# Mutating a minibinder against chloramphenicol phosphotransferase

The target is chloramphenicol phosphotransferase from Comamonadaceae.

Target sequence: MRFSACSSKVCIDSARMYQPGFAVYITLDFMNPAAILLHGPTSAGKSSLAQALQDCASVPAFHVSLDAFVTMSRRRDMRNAEDVAEAYRTHCENLRSTLARLAETRFEIIFDTVLRQEFELEKCLRILAVRPLYQIHVWAPIEVLEQRERLRADRADGMAREQASHPIFIRSYDLSIDSSVLSPVQGAEAIRALILASPKSNNALQRTVSPPAELDR

Starting binder: DDEDEVEQVRRAEALFEELRRRRRRRGESPSPAAAVAAFSFSELKSKFRSFSGVSISEDLFSFIIRTRLRE

Co-folded model of the target and the binder:
């Protein structure tokens, strides 16, 4: 089937929607896919929810988190505080560059983060704002978070409790998911329903609110 | 390059080296991971505030702690 040839023509000529008359749906299929922020404390189930979202995505989806970048370096190789600080900044910069590069593709973006520094979170969200952006709070009662934390070997005791109480999570979200009540599949279904019910327009970004200045340094 | 980040890292590293020295004096393992793992996260934050007198970005502090625990 010569699907791609039909879709490119229809994006330009609305009067020719069905000659090839499939153009309207092809255009809609290839409009900006969503960016989905999964924001919440450690052990809230963000990674499992991201996988469930990938399982039901209509286009390939990339699951992005800072943890993927942090594992590229080793603390024992750091010579001094300057190396440690530069490594941390480099991981954050690579994360943002990756979000920006993915925003140029036709892939859905699932950004999974516990970022608590408002300025740092906003840098990431400005990059994603070129897309229909849905901000999801992922949480569970503290007792559930602590129970899950005990099953993980790579966390300091009490990280979930400290993160869950952070005031950053009081911010406004499009949807709030209690992962102790909804399974990953049920949470993904709720997010997909939100996206269908509340479509966000495929706009050119207003340059005055675009974050390219931060990327320029 | 945020000079405040480098200084925050320097002070956190100094705290963790002091914790390692205390363990060595007590005859306990002075490994970087053991020195950090002996305390909860909130205890480490409190010790940092007392030791350094400055605040630290929570995300940066979490990074420093987690990378030590992996070692």
């Amino acid at each position: 089937m010569r699907f791609s040839a039909c879709s490119s023509k229809v994006c330009i000529d609305s009067a020719r929607m069905y000659q090839p008359g499939f153009a309207v749906y092809i255009t809609l299929d290839f409009m900006n896919p969503a960016a989905i922020l999964l924001h919440g404390p450690t052990s809230a189930g963000k990674s499992s929810l991201a996988q469930a979202l990938q399982d039901c995505a209509s286009v390939p989806a990339f699951h992005v988190s800072l943890d993927a970048f942090v594992t590229m370096s080793r603390r024992r190789d750091m010579r001094n505080a300057e190396d440690v600080a530069e490594a941390y900044r480099t991981h954050c910069e690579n994360l943002r560059s990756t979000l920006a590069r993915l925003a140029e593709t036709r892939f859905e973006i699932i950004f999974d983060t516990v970022l608590r520094q408002e300025f740092e979170l906003e840098k990431c969200l400005r990059i994603l704002a070129v897309r229909p952006l849905y901000q999801i709070h992922v949480w569970a009662p503290i007792e559930v978070l602590e129970q899950r934390e005990r099953l993980r070997a790579d966390r300091a005791d009490g990280m979930a409790r400290e993160q869950a109480s952070h005031p950053i999570f009081i911010r406004s979200y499009d949807l709030s998911i209690d992962s102790s009540v909804l399974s990953p599949v049920q949470g993904a279904e709720a997010i997909r329903a939100l996206i269908l019910a509340s479509p966000k327009s495929n706009n050119a970004l207003q340059r005055t609110v675009s974050p390219p200045a931060e990327l320029d340094r | 390059d945020d000079e405040d980040e480098v200084e925050q890292v320097r002070r956190a590293e100094a705290l963790f080296e002091e914790l390692r020295r205390r363990r060595r004096r007590r005859g306990e393992s002075p490994s970087p991971a053991a020195a950090v793992a002996a305390f909860s996260f909130s205890e480490l934050k409190s010790k940092f505030r007392s030791f350094s007198g400055v605040s630290i970005s929570e995300d940066l502090f979490s990074f420093i702690i987690r990378t030590r625990l992996r070692e």

Every structure and binding outcome here comes from prediction, not measurement.

## Alanine in place of Glu58

Consider trimming the binder's Glu58, which hydrogen-bonds to target Gln117 and His166 and, through its backbone, to Arg116. Does alanine raise, lower, or preserve predicted binding?

Preserves it, and the starting design remains the incumbent, the best so far. Only the backbone bond survives, so the side-chain bonds seem dispensable.

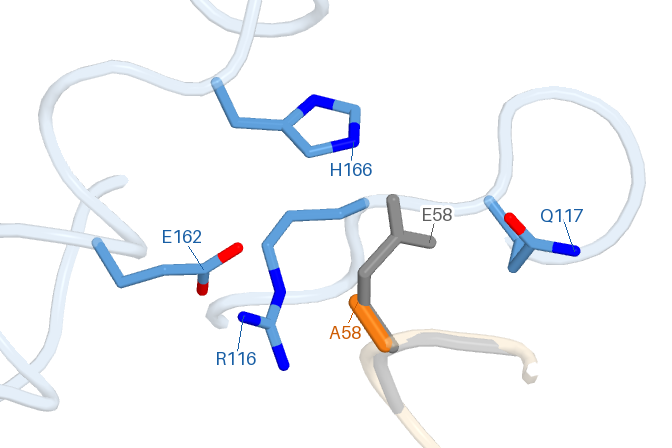
Alanine (orange) in place of Glu58 (gray), with target Arg116, Gln117 and His166 in blue. The close-ups each come from a single predicted structure, whose polar contacts are dashed; some don't hold up in repeat predictions, and the text doesn't count them.

## Leucine in place of Phe63 and Arg68, methionine in place of Arg70

In binder helix 4, Phe63 nestles against target Val70, Tyr88 and His91, Arg68 lies near target Arg75, and Arg70 grazes target Val70 and Ser73. Are these mutations harmful or helpful?

Harmful, the prediction suggests. Leu63 trades target His91 for Leu66, while Leu68 and Met70 meet target Arg75 and Asp154, respectively. Losing the aromatic ring may matter, but no mutation is isolated.

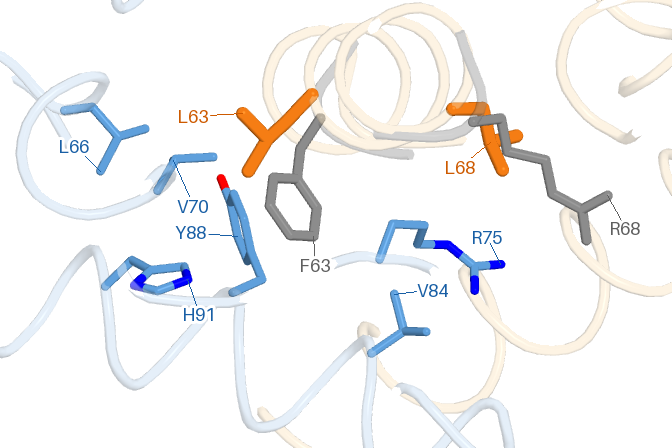
Leucine in place of Phe63 and Arg68, with target Val70, Arg75, Tyr88 and His91.

## Threonine in place of Val9

Val9, in binder helix 1, rests on target Ala81, Val84 and Ala85. Can you tell whether threonine improves or worsens predicted binding?

Improves it, and this design becomes the incumbent. Threonine, similar in shape but bearing a hydroxyl, keeps those contacts. Binder Glu5 gains target Tyr88 and binder Glu13 gains target Ala81, while binder Val6 loses its packing, so the helix may settle differently.

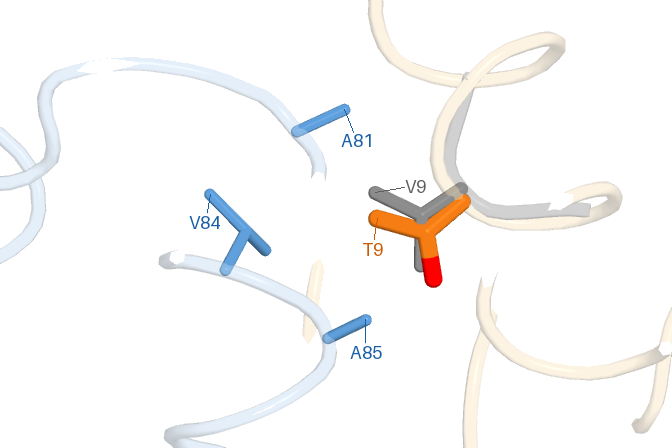
Threonine in place of Val9, with target Ala81, Val84 and Ala85.

## Asparagine in place of Asp2, leucine in place of Thr9, serine in place of Asp59

Binder Asp2 brushes target Arg89, and Thr9 covers the alanine-valine patch. Asp59 touches target Leu115, salt-bridges Arg116 and hydrogen-bonds to the backbone of Arg116 and Gln117. Does mutating all three raise, lower, or preserve predicted binding?

Lowers it sharply. Asn2 stays peripheral, Leu9 loses target Ala81, and Ser59 bonds only to target Gln117. Dismantling the aspartate's network is a plausible cause, though leucine's bulk could contribute.

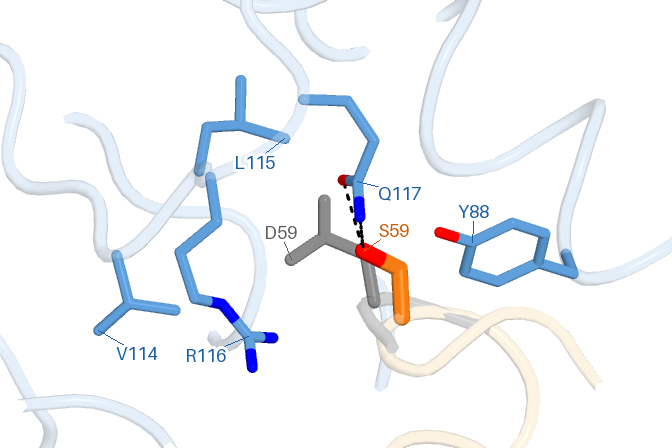
Serine in place of Asp59, with target Leu115, Arg116 and Gln117.

## Leucine in place of Glu13

Binder Glu13 forms a salt bridge with target Arg75 and touches Ala81. Is leucine harmful or helpful?

Harmful, as modelled. Leucine still touches Ala81 but cannot pair with the arginine's charge, which probably explains the loss.

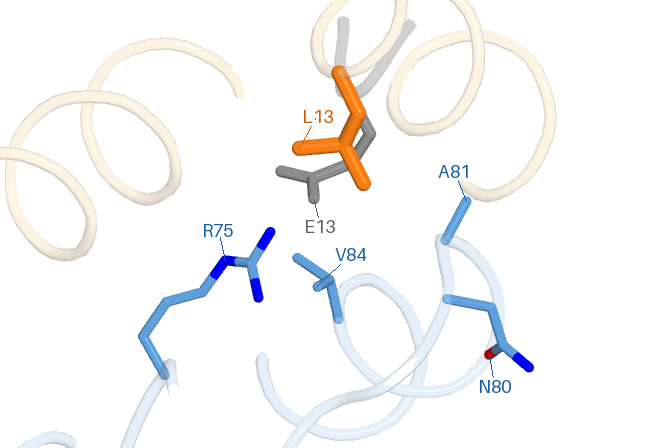
Leucine in place of Glu13, with target Arg75 and Ala81.

## Histidine in place of Arg10 and Glu13, methionine in place of Leu60

Binder Arg10 and Glu13 pair with target Glu82 and Arg75, while Leu60 leans on target Tyr88. Do these mutations improve or worsen predicted binding?

They worsen it greatly, and the binder can no longer be placed reliably. Mostly neutral histidines would replace the salt bridges poorly, but there are no dependable contacts to confirm that explanation.

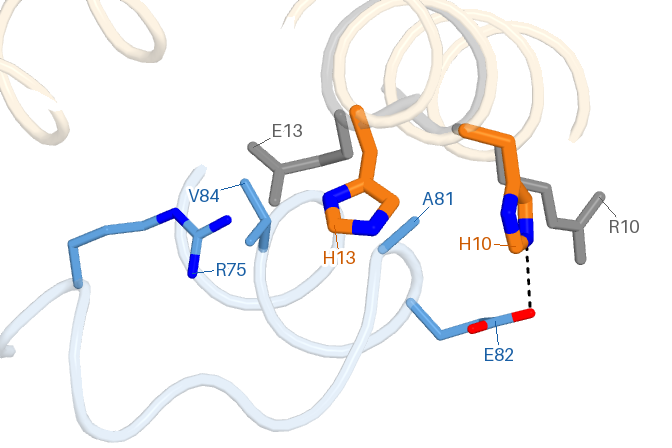
Histidine in place of Arg10 and Glu13, with target Arg75 and Glu82.

## Lysine in place of Arg10, tyrosine in place of Glu13, tryptophan in place of Arg70

Consider changing those same salt-bridging residues along with binder Arg70, which in the incumbent pairs with target Asp154. Does predicted binding rise, fall, or hold?

It falls steeply. Lys10 keeps the bridge to target Glu82, Tyr13 lies against target Asn80, Ala81 and Val84, and Trp70 meets target Val70. The new packing apparently cannot repay the lost charge pairing at 13 and 70.

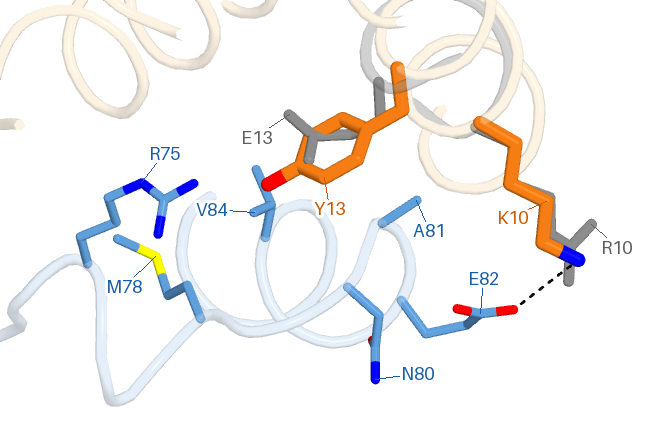
Tyrosine in place of Glu13 and lysine in place of Arg10, with target Arg75, Ala81 and Glu82.

## Aspartate in place of Glu5

Binder Glu5 lies against target Tyr88 and salt-bridges Arg89. Is a shorter acid harmful or helpful?

Harmful, by prediction. Asp5 only skims target Ala85. The charge is unchanged, so reach seems to matter.

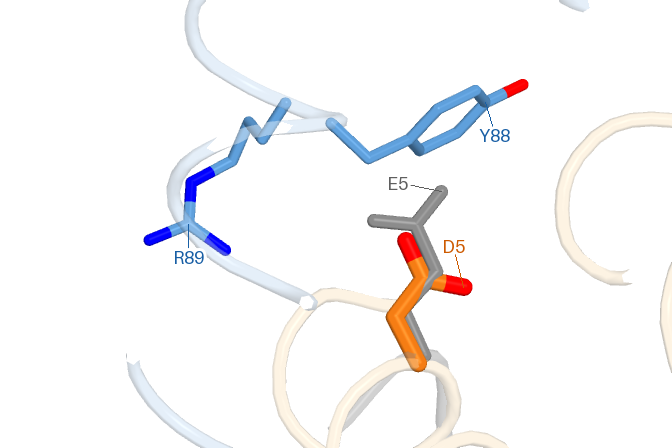
Aspartate in place of Glu5, with target Tyr88 and Arg89.

## Arginine in place of Ala37, threonine in place of Ser40, glutamine in place of Thr67

Ala37, in binder helix 2, has no lasting contact, loop residue Ser40 touches target Asp157, and Thr67 grazes target Val70 and Arg75. Can you tell whether this design improves or worsens predicted binding?

Improves it, and all three mutations join Thr9 in the incumbent. Arg37 hydrogen-bonds to the backbone of target Ala153, Thr40 keeps its contact, and Gln67 remains marginal, while binder Arg70 gains target Thr71. Arginine's reach may help, but the credit belongs to the set.

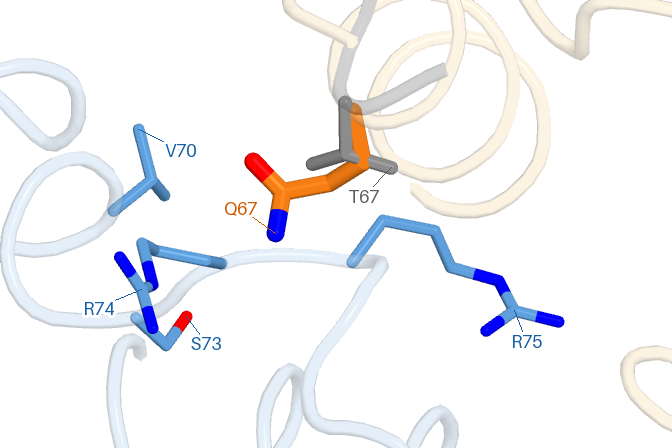
Glutamine in place of Thr67, with target Val70, Ser73, Arg74 and Arg75.

## Phenylalanine in place of Arg66

Consider replacing binder Arg66, which salt-bridges target Asp67 and Asp154 and presses against Arg155 and Met159. Does phenylalanine raise, lower, or preserve predicted binding?

Preserves it, so the incumbent keeps arginine. The ring contacts target Val70, Thr71 and Asp154. This packing, with relief from repulsion by Arg155, may offset the lost bridges.

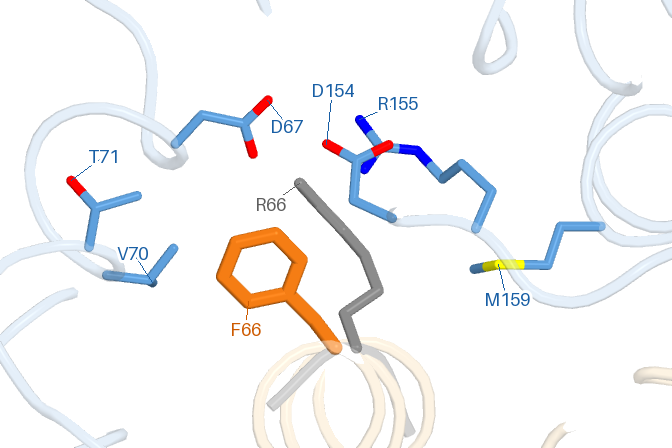
Phenylalanine in place of Arg66, with target Asp67, Val70, Thr71 and Asp154.

## Glutamate in place of Arg68

Binder Arg68 sits near another positive charge, target Arg75. Is switching to glutamate harmful or helpful?

Very harmful in the prediction, even though Glu68 forms a salt bridge with Arg75. Binder Ser57 and Arg70 lose packing against target Gln117 and Thr71, but the contacts do not clearly explain so large a drop.

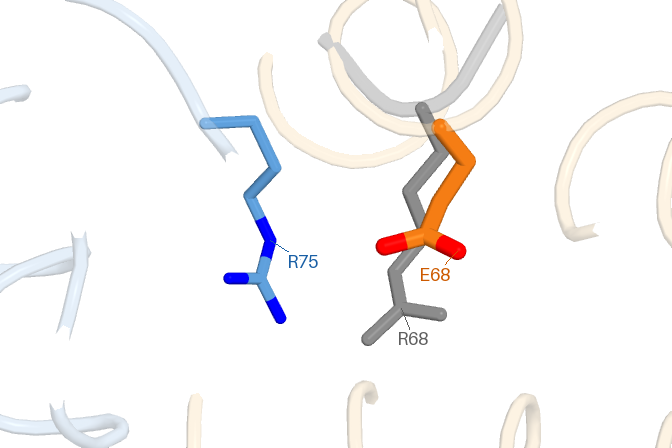
Glutamate in place of Arg68, with target Arg75.

## Leucine in place of Glu13, on the current incumbent

Binder Glu13 still pairs with target Arg75 and touches Ala81. Does leucine improve or worsen predicted binding in this setting?

Worsens it, now severely. As before, the salt bridge disappears and binder Thr9 loses target Ala85, suggesting that the glutamate helps seat helix 1.

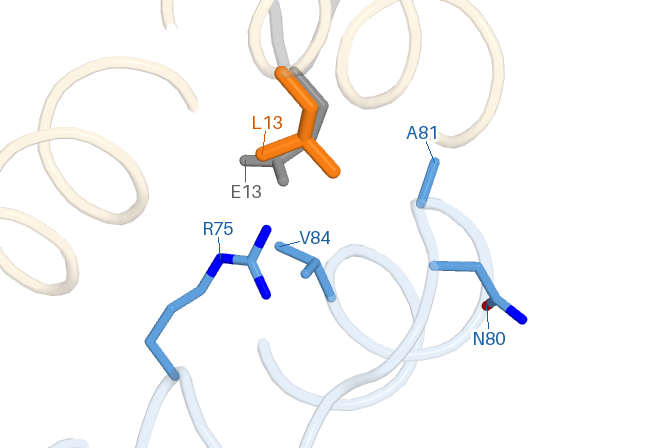
Leucine in place of Glu13, with target Arg75, Ala81 and Val84.

## Aspartate in place of Glu5, asparagine in place of Ser57, glutamate in place of Arg68

On the binder, Glu5 touches target Tyr88, Ser57 hydrogen-bonds to target Gln117, and Arg68 neighbors target Arg75. Does this combination raise, lower, or preserve predicted binding?

Lowers it greatly. Asp5 makes only glancing contacts, Asn57 touches Gln117 without the bond, and Glu68 bridges to Arg75. The mutations at 5 and 68 each hurt alone, making them the likely causes.

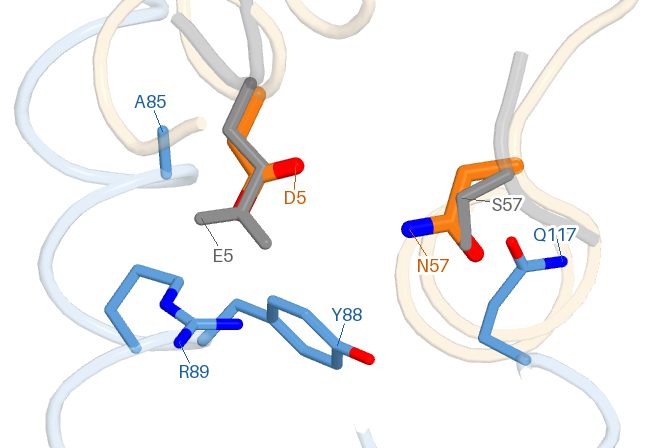
Aspartate in place of Glu5 and asparagine in place of Ser57, with target Tyr88 and Gln117.

## Leucine in place of Glu13 and Phe63, asparagine in place of Leu60

Binder Leu60 and Phe63 both rest on target Tyr88, while Glu13 holds target Arg75. Is changing them together harmful or helpful?

Very harmful, according to the prediction, which finds no trustworthy bound arrangement. Weaker hydrophobic packing may compound the cost of removing Glu13, though no contacts can show it.

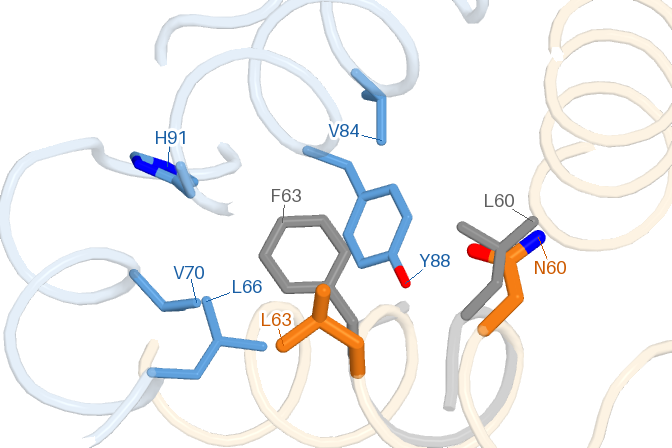
Leucine in place of Phe63 and asparagine in place of Leu60, with target Val70, Tyr88 and His91.

## Asparagine in place of Ser57

Ser57, in a binder loop, touches and hydrogen-bonds to target Gln117. Can you tell whether asparagine alone improves or worsens predicted binding?

Neither; it looks neutral, and the incumbent stands. Asn57 keeps the packing without the hydrogen bond, which therefore seems to add little.

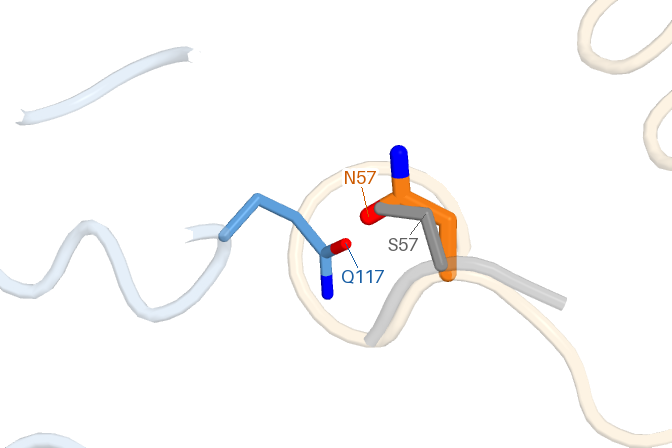
Asparagine in place of Ser57, with target Gln117.

## Glutamine in place of Glu13

Consider an uncharged look-alike for binder Glu13, the partner of target Arg75. Does glutamine raise, lower, or preserve predicted binding?

Lowers it sharply. Gln13 touches target Ala81 and hydrogen-bonds to its backbone, but the salt bridge is gone. Together with the leucine results, this points to a need for negative charge.

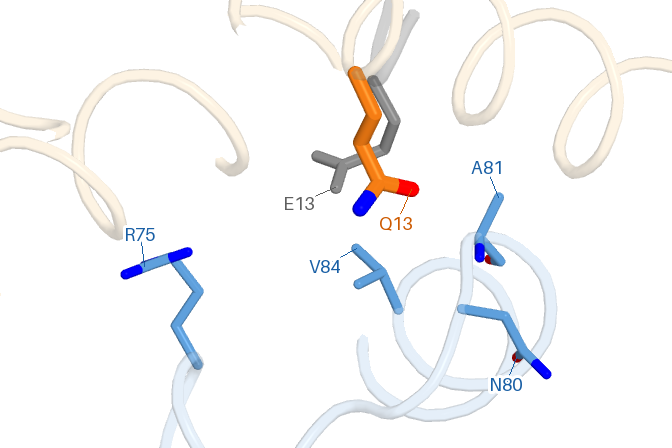
Glutamine in place of Glu13, with target Arg75 and Ala81.

## Asparagine in place of Arg66, methionine in place of Leu69, leucine in place of Glu71

Binder Arg66 bridges target Asp67 and Asp154, Leu69 lies along target Asp154 to Ala156, and Glu71 grips target Arg75 and Arg76. Are these mutations harmful or helpful?

Harmful, as computed. Asn66 retains only target Met159, Met69 only target Arg155, and Leu71 finds no stable partner. Lost salt bridges and packing may both contribute.

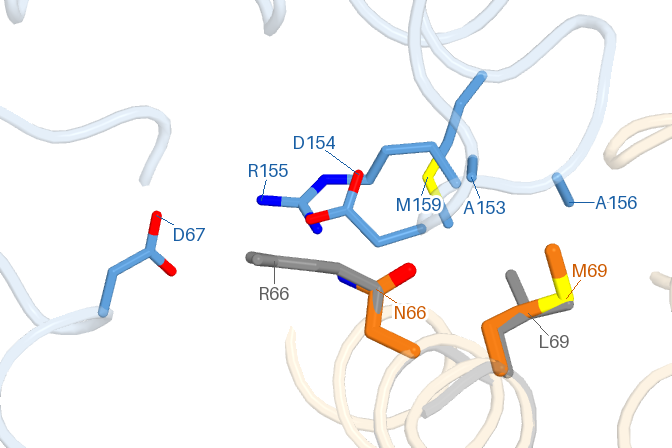
Asparagine in place of Arg66 and methionine in place of Leu69, with target Asp154, Arg155 and Met159.

## What the target wants

The best design overall carries threonine in place of Val9, arginine in place of Ala37, threonine in place of Ser40 and glutamine in place of Thr67. Its interface is confidently predicted.

Final binder: DDEDEVEQTRRAEALFEELRRRRRRRGESPSPAAAVRAFTFSELKSKFRSFSGVSISEDLFSFIIRQRLRE

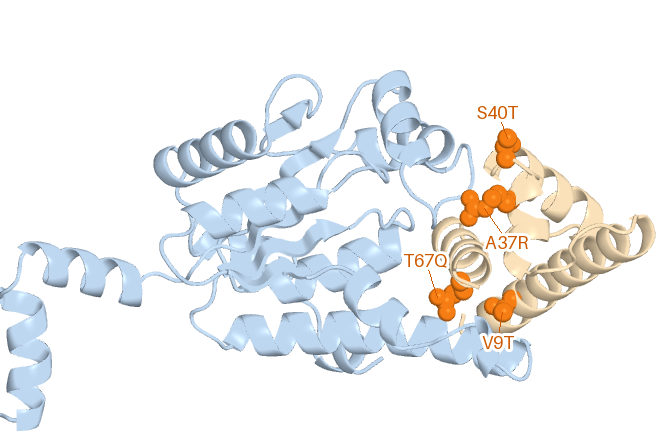
The final complex, with the target pale blue, the binder pale orange and mutated side chains as orange spheres.

In binder helix 1, the predictions favor glutamate at 13 facing target Arg75, glutamate's reach at 5, and compact threonine at 9. In helix 4, they favor aspartate at 59 against target Arg116 and Gln117, with hydrophobic Leu60 and aromatic Phe63 on target Tyr88, though that evidence comes from combined mutations. The same caution applies to keeping binder Arg10, Leu69, Arg70 and Glu71, and to adding Arg37, Thr40 and Gln67.

Binder positions 57, 58 and 66 each tolerate a substitution that removes polar contacts. The predictions disfavor neutralizing Glu13, shortening Glu5, and placing glutamate at 68, however attractive its new salt bridge looks.